# A nanobody on the strands and loops of archaeal Gar1

## The starting interface

The starting design is a 112-residue nanobody that sits against several strands and adjoining loops of Gar1, an archaeal component of the H/ACA RNA-protein complex. All structures and binding effects described here are computed predictions, and none has been measured.

Target sequence: MLYLSSQFKKSSHLKLKNWIRLNLAYLGLSKKHAIFRARRWEKSLERIFKKTLYTEKYEEIGKIHDIFGPVKMPFISVKVQNEDFDPHGKFYAKLT

Starting design: EVQLVESGGGLVQAGGSLRLSCVASGIILFDSYLAWYRQPPGNERDWVATILPFLTDYADSVKGRFTVSRDNAKNTLYLQMNSLEPEDTATYYCWDNDRKIWGQGTLVTVSS

Backbone model:
Amino acid sequence: MLYLSSQFKKSSHLKLKNWIRLNLAYLGLSKKHAIFRARRWEKSLERIFKKTLYTEKYEEIGKIHDIFGPVKMPFISVKVQNEDFDPHGKFYAKLT
Amino acid sequence: EVQLVESGGGLVQAGGSLRLSCVASGIILFDSYLAWYRQPPGNERDWVATILPFLTDYADSVKGRFTVSRDNAKNTLYLQMNSLEPEDTATYYCWDNDRKIWGQGTLVTVSS
């Protein structure tokens, strides 16, 4: 069991303060950016801008670069440092 | 100087078709993340469609009726609009997301 996935399996306020689980669907890679479609988007989630995106296996994907397109279901670009992540896994932003 | 210039707007009857163009100058659109937005009279600017190098996507209200495309040789973004409805009346804008620039807009009026 990976460290990050263990922390997110339990519902607690402490885990939400430092990390946020994102409902993202991976779309593809372009110009060294991984592109996702966000679902169940709220304006408060814009705080992830420029934060680092991780997989549930605590693998760093990269820095969240842009949030664009439709307001209720935006595209999110991540400037990748690691292209070898599981596209079907769970995704988390580190808020610190 | 970098500019996006829309054209092809006008008055059209409901059920009709129209093709909008957005020609870029001072930049090459190539693999830019491009979009069409529209602003209905008295309303906010709404997303219509996005074209990425590997994907196109559309607002639900226009799916199946509108098609976005690009011609890199002509440095031009297109929006083909079919089965137009009065609710499609708006000023249409192209957007280059990479450079965060808008075009000037082209007015589309759909009459019943």

Residues are numbered sequentially along each chain, not by an antibody scheme. Changes always refer to the binder.

In the binder's CDR1, Y33 lies against target S30, K31, I35 and F68 and hydrogen-bonds to the backbone of S30. Binder D31 touches target K31 and makes a backbone hydrogen bond with it. In CDR2, T50 meets target F75, F54 covers L27, G28, S30 and I35, L55 rests on L27, and D57 forms a salt bridge with R37.

In CDR3, N97 hydrogen-bonds to target D66 and touches F68, while D98 and K100 form salt bridges with target K31 and D66, respectively. Framework residue W47 leans on the target's G69 and P70.

## Contacts with target D66, F75 and S30

Round 1 makes K100→H in CDR3 and scores far below the starting design. The lysine pairs with target D66, whereas the variant has no reliable placement on the target. Histidine is shorter and mostly neutral, so it is probably a poor partner for that carboxylate.

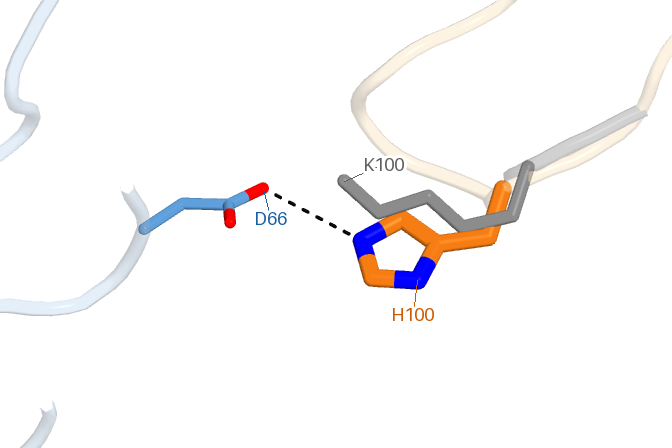
K100→H beside target D66, with the old side chain in gray, the new one in orange and the target in blue. The close-ups each come from a single predicted structure, whose polar contacts are dashed; some don't hold up in repeat predictions, and the text doesn't count them.

Round 2 tries T50→K/P53→V in CDR2, which is predicted to be severely damaging. Binder T50 rests on target F75 and P53 only grazes S30; the variant's position is uncertain. A long, charged lysine may fit badly against the ring, or losing proline may loosen the loop, but this pair cannot tell us which.

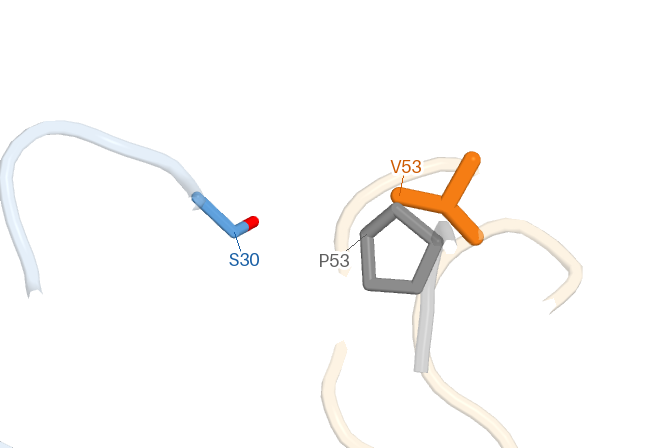
P53→V near target S30, with the variant laid onto the earlier design's pose.

In round 3, Y33→H in CDR1 scores well below the starting design. Tyrosine spans target S30, K31, I35 and F68, and with histidine no dependable complex emerges. The smaller, more polar ring probably covers this partly hydrophobic surface less well.

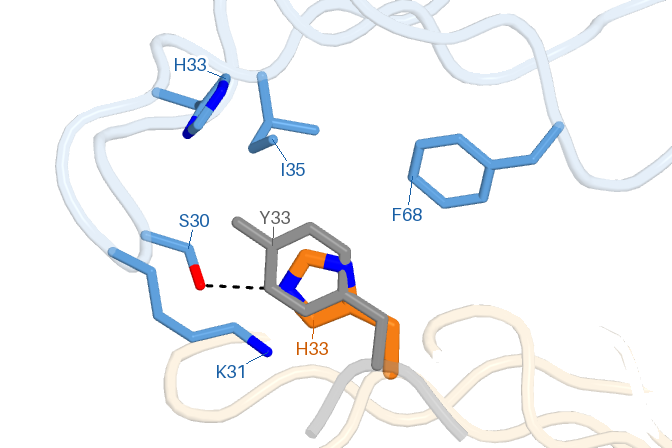
Y33→H among target S30, K31, H33, I35 and F68.

## CDR1 and CDR3 around target K31 and F68

Round 4 introduces I28→T in CDR1. It scores above the starting design and becomes the working design. Neither residue holds a lasting contact with the target, so contacts do not explain the gain. Threonine keeps the branched shape while being more polar, which might suit the loop itself.

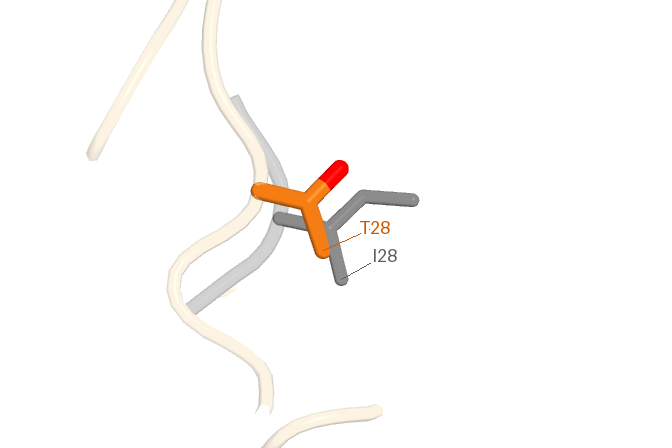
I28→T, with no target residue close enough to be drawn.

Round 5 combines T50→F/N97→S and is predicted to be very damaging. Binder T50 touches target F75, and N97 engages D66 and F68, but the variant cannot be placed with confidence. Phenylalanine may crowd F75, serine may fall short of D66, or both.

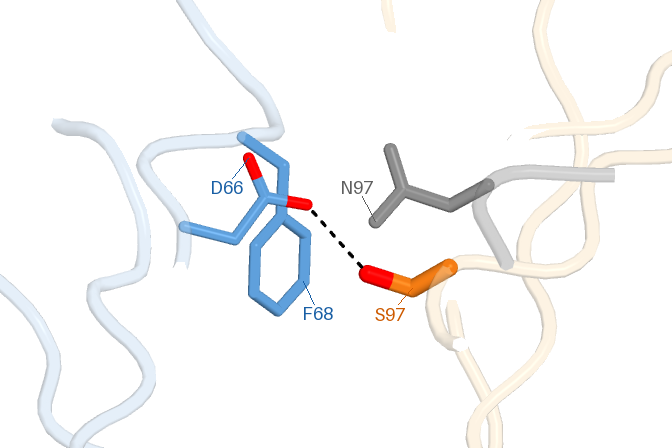
N97→S beside target D66 and F68.

With S32→Y in CDR1, round 6 scores far below the working design. The serine only brushes target K31, and the tyrosine variant has no convincing binding arrangement. A lightly contacting position need not have spare room: the large ring may collide with the target or distort its own loop.

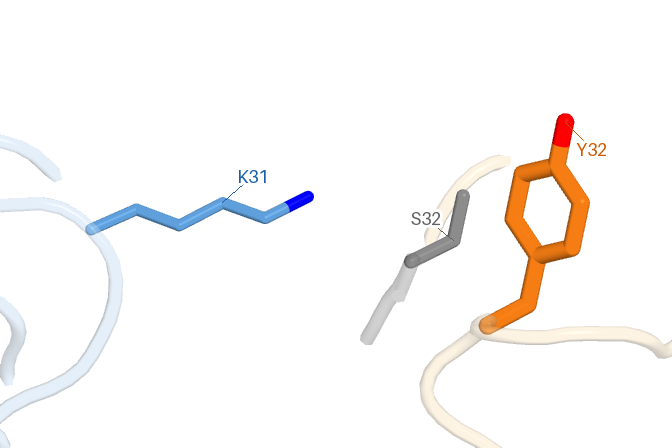
S32→Y near target K31.

Round 7 tests D31→S/D98→P, a pair predicted to be highly damaging. In the working design, both binder aspartates now form salt bridges with target K31, and D31 also keeps its backbone hydrogen bond. The variant's placement is unresolved. Removing both charges may leave the lysine without a partner, although proline could also bend CDR3 unfavorably.

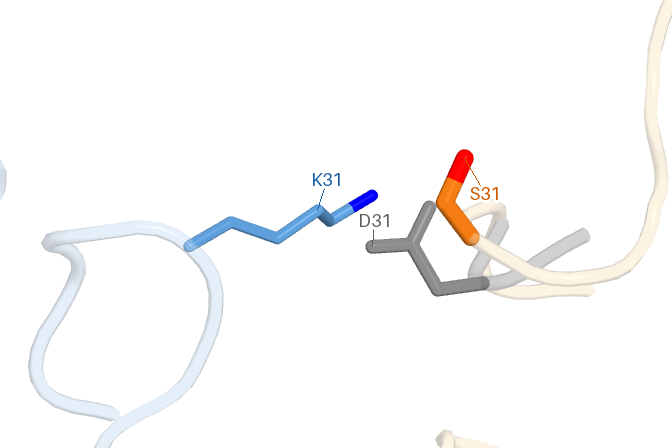
D31→S near target K31, with the variant laid onto the earlier design's pose.

## The region around target R37 and L27

Round 8 brings F30→K/D57→E, which is predicted to be advantageous, and both changes enter the working design. Binder position 30, in CDR1, has no persistent target contact before or after. In CDR2, the longer glutamate keeps the salt bridge to target R37 and also reaches F75, while binder D31 loses its salt bridge to target K31. The extra packing could explain the gain, but so could removing a hydrophobic side chain from position 30.

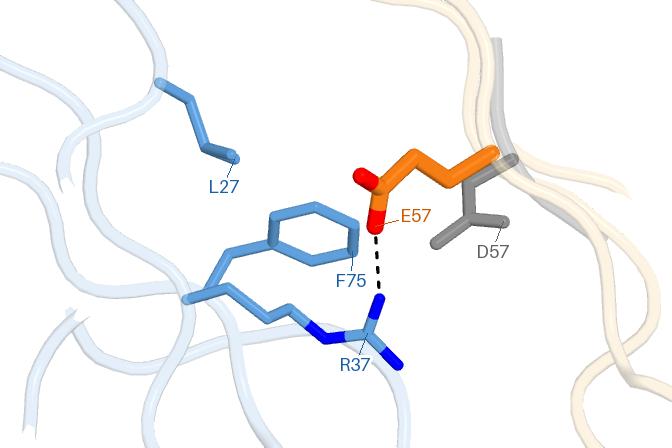
D57→E with target L27, R37 and F75.

In round 9, L55→G in CDR2 is predicted to be tolerated, scoring about level with the working design. Glycine gives up the leucine's contact with target L27, which suggests that this contact adds little, perhaps because binder F54 also covers L27. The working design keeps its leucine.

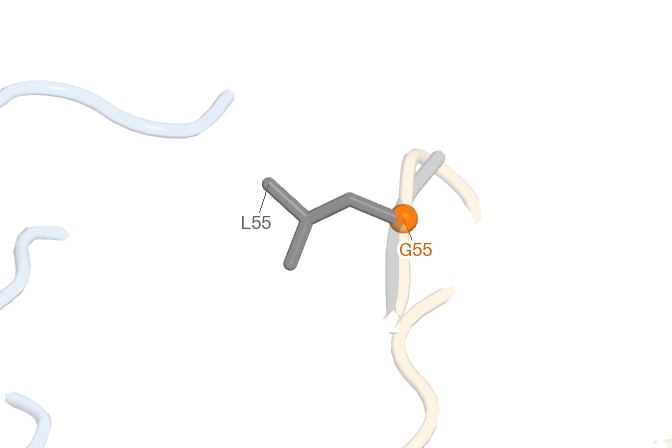
L55→G, with the old binder laid onto the new pose and no target residue close enough to be drawn.

## Target F68 and its neighbors

Round 10 makes N97→L in CDR3 and scores far below the working design. Asparagine hydrogen-bonds to target D66 while touching F68; with leucine, the model finds no trustworthy fit. The side chains are similar in size, so the likely problem is putting a nonpolar group against a carboxylate.

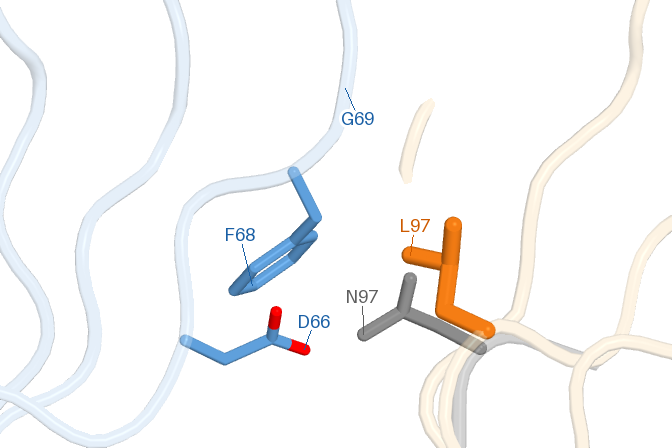
N97→L near target D66, F68 and G69, with the variant laid onto the earlier design's pose.

Round 11, Y33→H/P53→S, scores below the working design. By now binder Y33 touches target S30, K31, I35 and F68 without its original hydrogen bond. Histidine keeps the K31 contact and hydrogen-bonds to S30, as does the new serine in place of proline's faint touch. However, the packing of position 33 against I35 and F68 is gone, and the new polar contacts apparently do not make up for it.

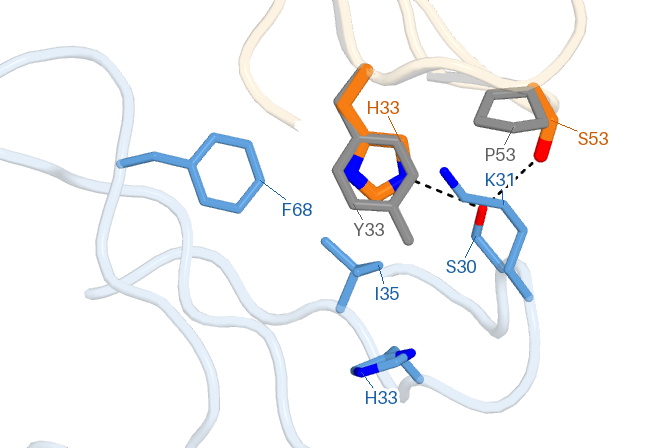
Y33→H/P53→S with target S30, K31, H33, I35 and F68.

The pair in round 12, Y33→I/D98→N, is predicted to be strongly damaging. Of the tyrosine's contacts, isoleucine retains only target F68. Neutral asparagine drops the salt bridge to target K31, and binder D31 loses its backbone hydrogen bond to the same lysine. Reduced coverage and a weaker hold on K31 could each contribute.

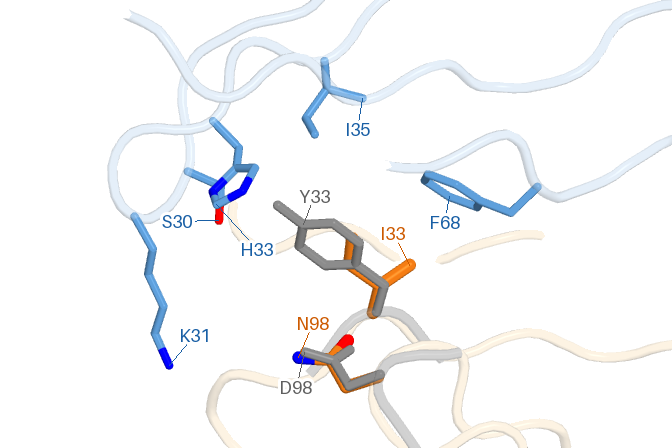
Y33→I/D98→N with target S30, K31, H33, I35 and F68.

Round 13 tries Y33→L/P53→Q and scores much below the working design. The tyrosine's broad contact and the proline's light touch on target S30 give way to an ill-defined complex. Leucine is hydrophobic but lacks the flat ring, and glutamine may alter the shape of CDR2; their effects cannot be separated.

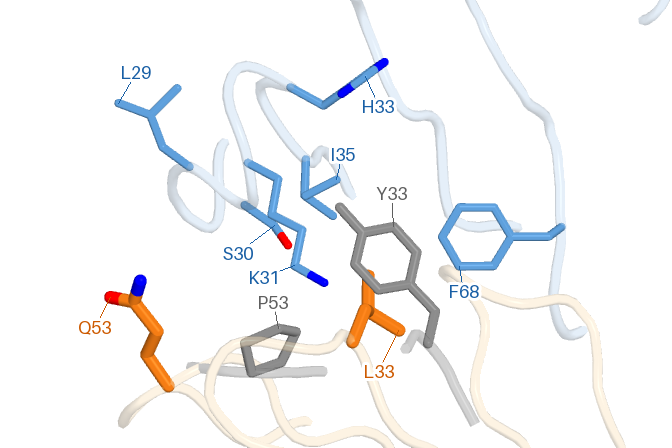
Y33→L/P53→Q with target L29, S30, K31, H33, I35 and F68.

In round 14, Y33→H/D98→V is predicted to be severely damaging. Histidine only skims target S30, I35 and F68, and valine loses the aspartate's link to target K31. Binder D31 trades its backbone hydrogen bond for a salt bridge with that lysine. Since histidine also scores poorly alone, thin packing at position 33 is a plausible cause, though valine may add to the loss.

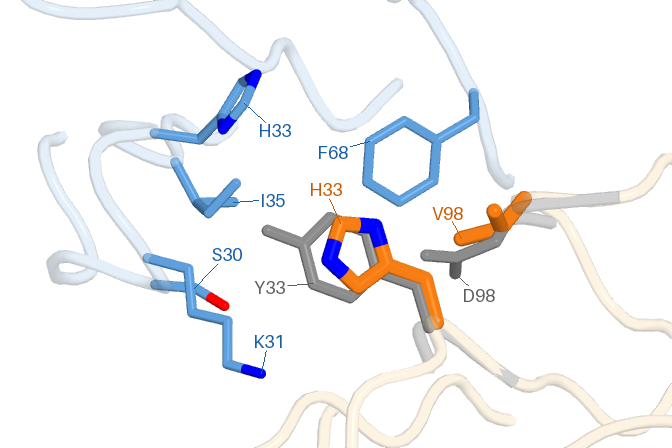
Y33→H/D98→V with target S30, K31, H33, I35 and F68.

Round 15 pairs Y33→Q/N97→R and scores far below the working design. Both original binder residues touch target F68, and the variant has no credible position. Arginine could in principle pair with target D66, but it may be too long for the asparagine's site, while glutamine offers little hydrophobic surface.

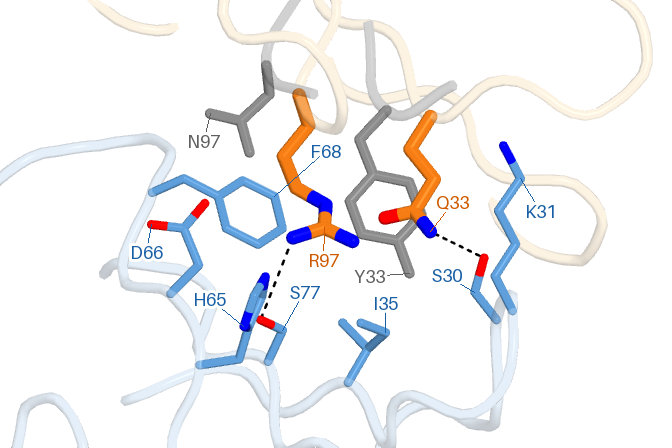
Y33→Q/N97→R with target S30, K31, I35, H65, D66, F68 and S77.

For round 16, Y33→V/K100→N is predicted to be very damaging. The changes remove the ring lying on target I35 and F68 and the charge that pairs with D66, and no reliable complex is obtained. Both positions are sensitive when changed singly, so either could be responsible.

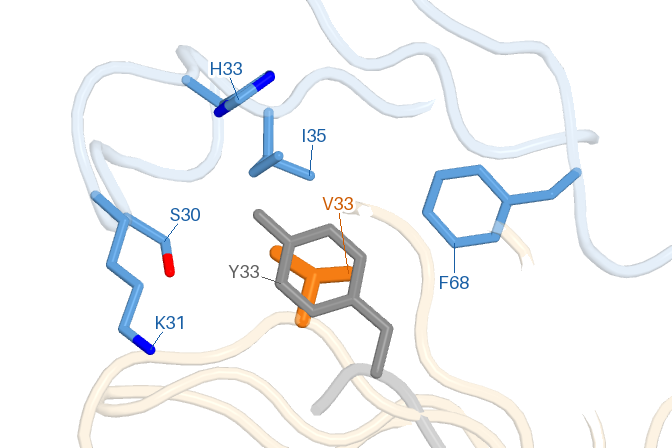
Y33→V among target S30, K31, H33, I35 and F68.

Round 17 makes N97→D, which scores well below the working design. The asparagine's contacts with target D66 and F68 give way to an uncertain placement. Aspartate has almost the same shape, but it cannot normally donate a side-chain hydrogen bond and should repel D66. Together with the leucine result, this points to a need for a donor here.

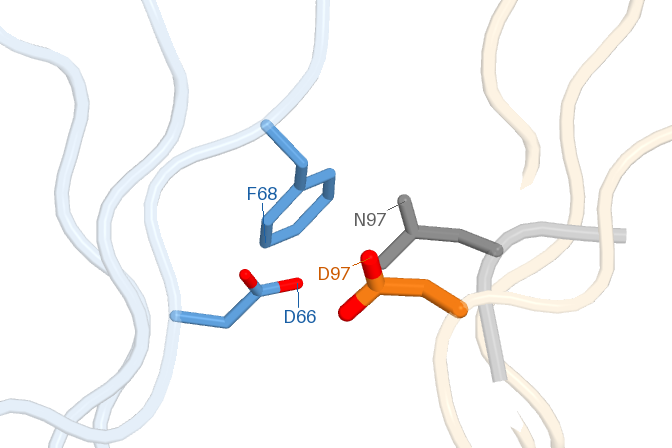
N97→D beside target D66 and F68.

Round 18 introduces L52→F/D98→Q, which scores above the working design, and both changes are kept. In CDR2, leucine touches only target F68, whereas phenylalanine reaches I35, F68 and F75. Glutamine makes no stable target contact, but binder D31 takes over the salt bridge to target K31, losing its backbone hydrogen bond. Fuller hydrophobic packing is a reasonable explanation, although neither change is tested alone. The result does show that a design can score well without the D98 salt bridge.

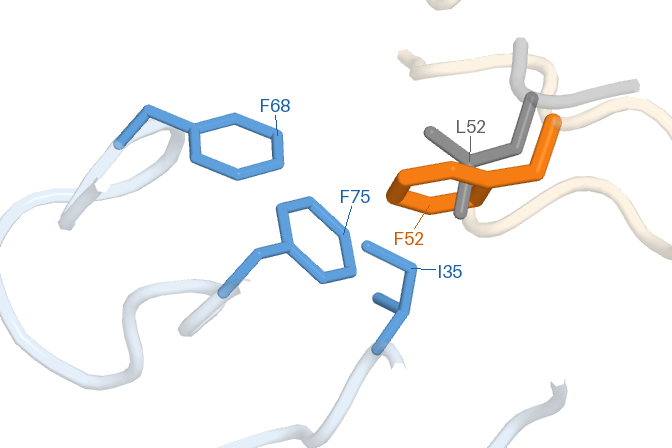
L52→F against target I35, F68 and F75.

Round 19 tests Y33→T/N97→L and is predicted to be highly damaging. In the working design, binder Y33 now rests on target I35 and F68, and N97 still engages D66 and F68. The variant cannot be positioned reliably. It loses both a broad ring and a hydrogen-bond donor, and the new phenylalanine nearby does not appear to compensate.

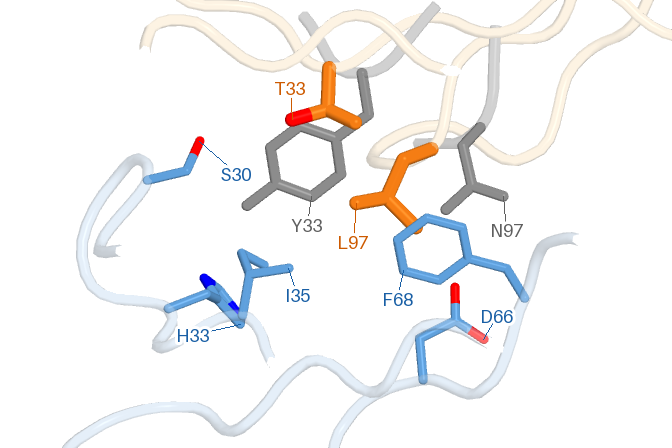
Y33→T/N97→L with target S30, H33, I35, D66 and F68.

## The interface as a whole

The best design is the one from round 18, carrying I28→T/F30→K/L52→F/D57→E/D98→Q. It scores far above the starting design, and its interface is predicted with confidence.

Final design: EVQLVESGGGLVQAGGSLRLSCVASGITLKDSYLAWYRQPPGNERDWVATIFPFLTEYADSVKGRFTVSRDNAKNTLYLQMNSLEPEDTATYYCWDNQRKIWGQGTLVTVSS

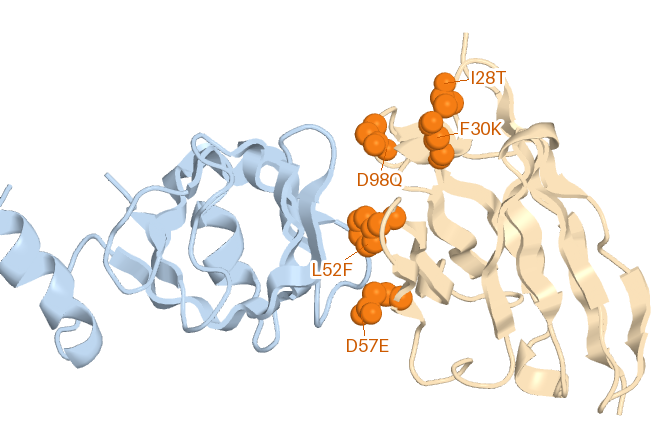
The whole final complex, with the target in pale blue, the binder in pale orange and the side chains that differ from the start as orange spheres.

The predictions favor broad aromatic coverage of the target's I35, F68 and F75. Binder Y33 and F52 supply much of it, with T50 and W47 also on F75 and F54 extending over target L27 through S30. Every variant that replaces Y33 scores lower, though only histidine is tried alone. F54 and W47 are never changed, so their importance is inferred from contacts only.

Around this patch, the predictions favor matched polar partners. Target D66 is served by a compact hydrogen-bond donor at binder position 97 and a long positive side chain at 100. Target R37 pairs with an acid at binder position 57, where glutamate also reaches F75. For target K31, one acidic partner, binder D31, appears sufficient. Binder L55 seems dispensable, and the best design has polar residues at 28 and 30, which make no lasting target contact.

The predictions argue against shrinking binder Y33, placing a nonpolar or acidic residue at 97, removing the charge at 100 or putting a large ring at 32. With less certainty, because the evidence comes from paired changes, they also discourage enlarging binder T50, replacing P53 or removing both acids beside target K31.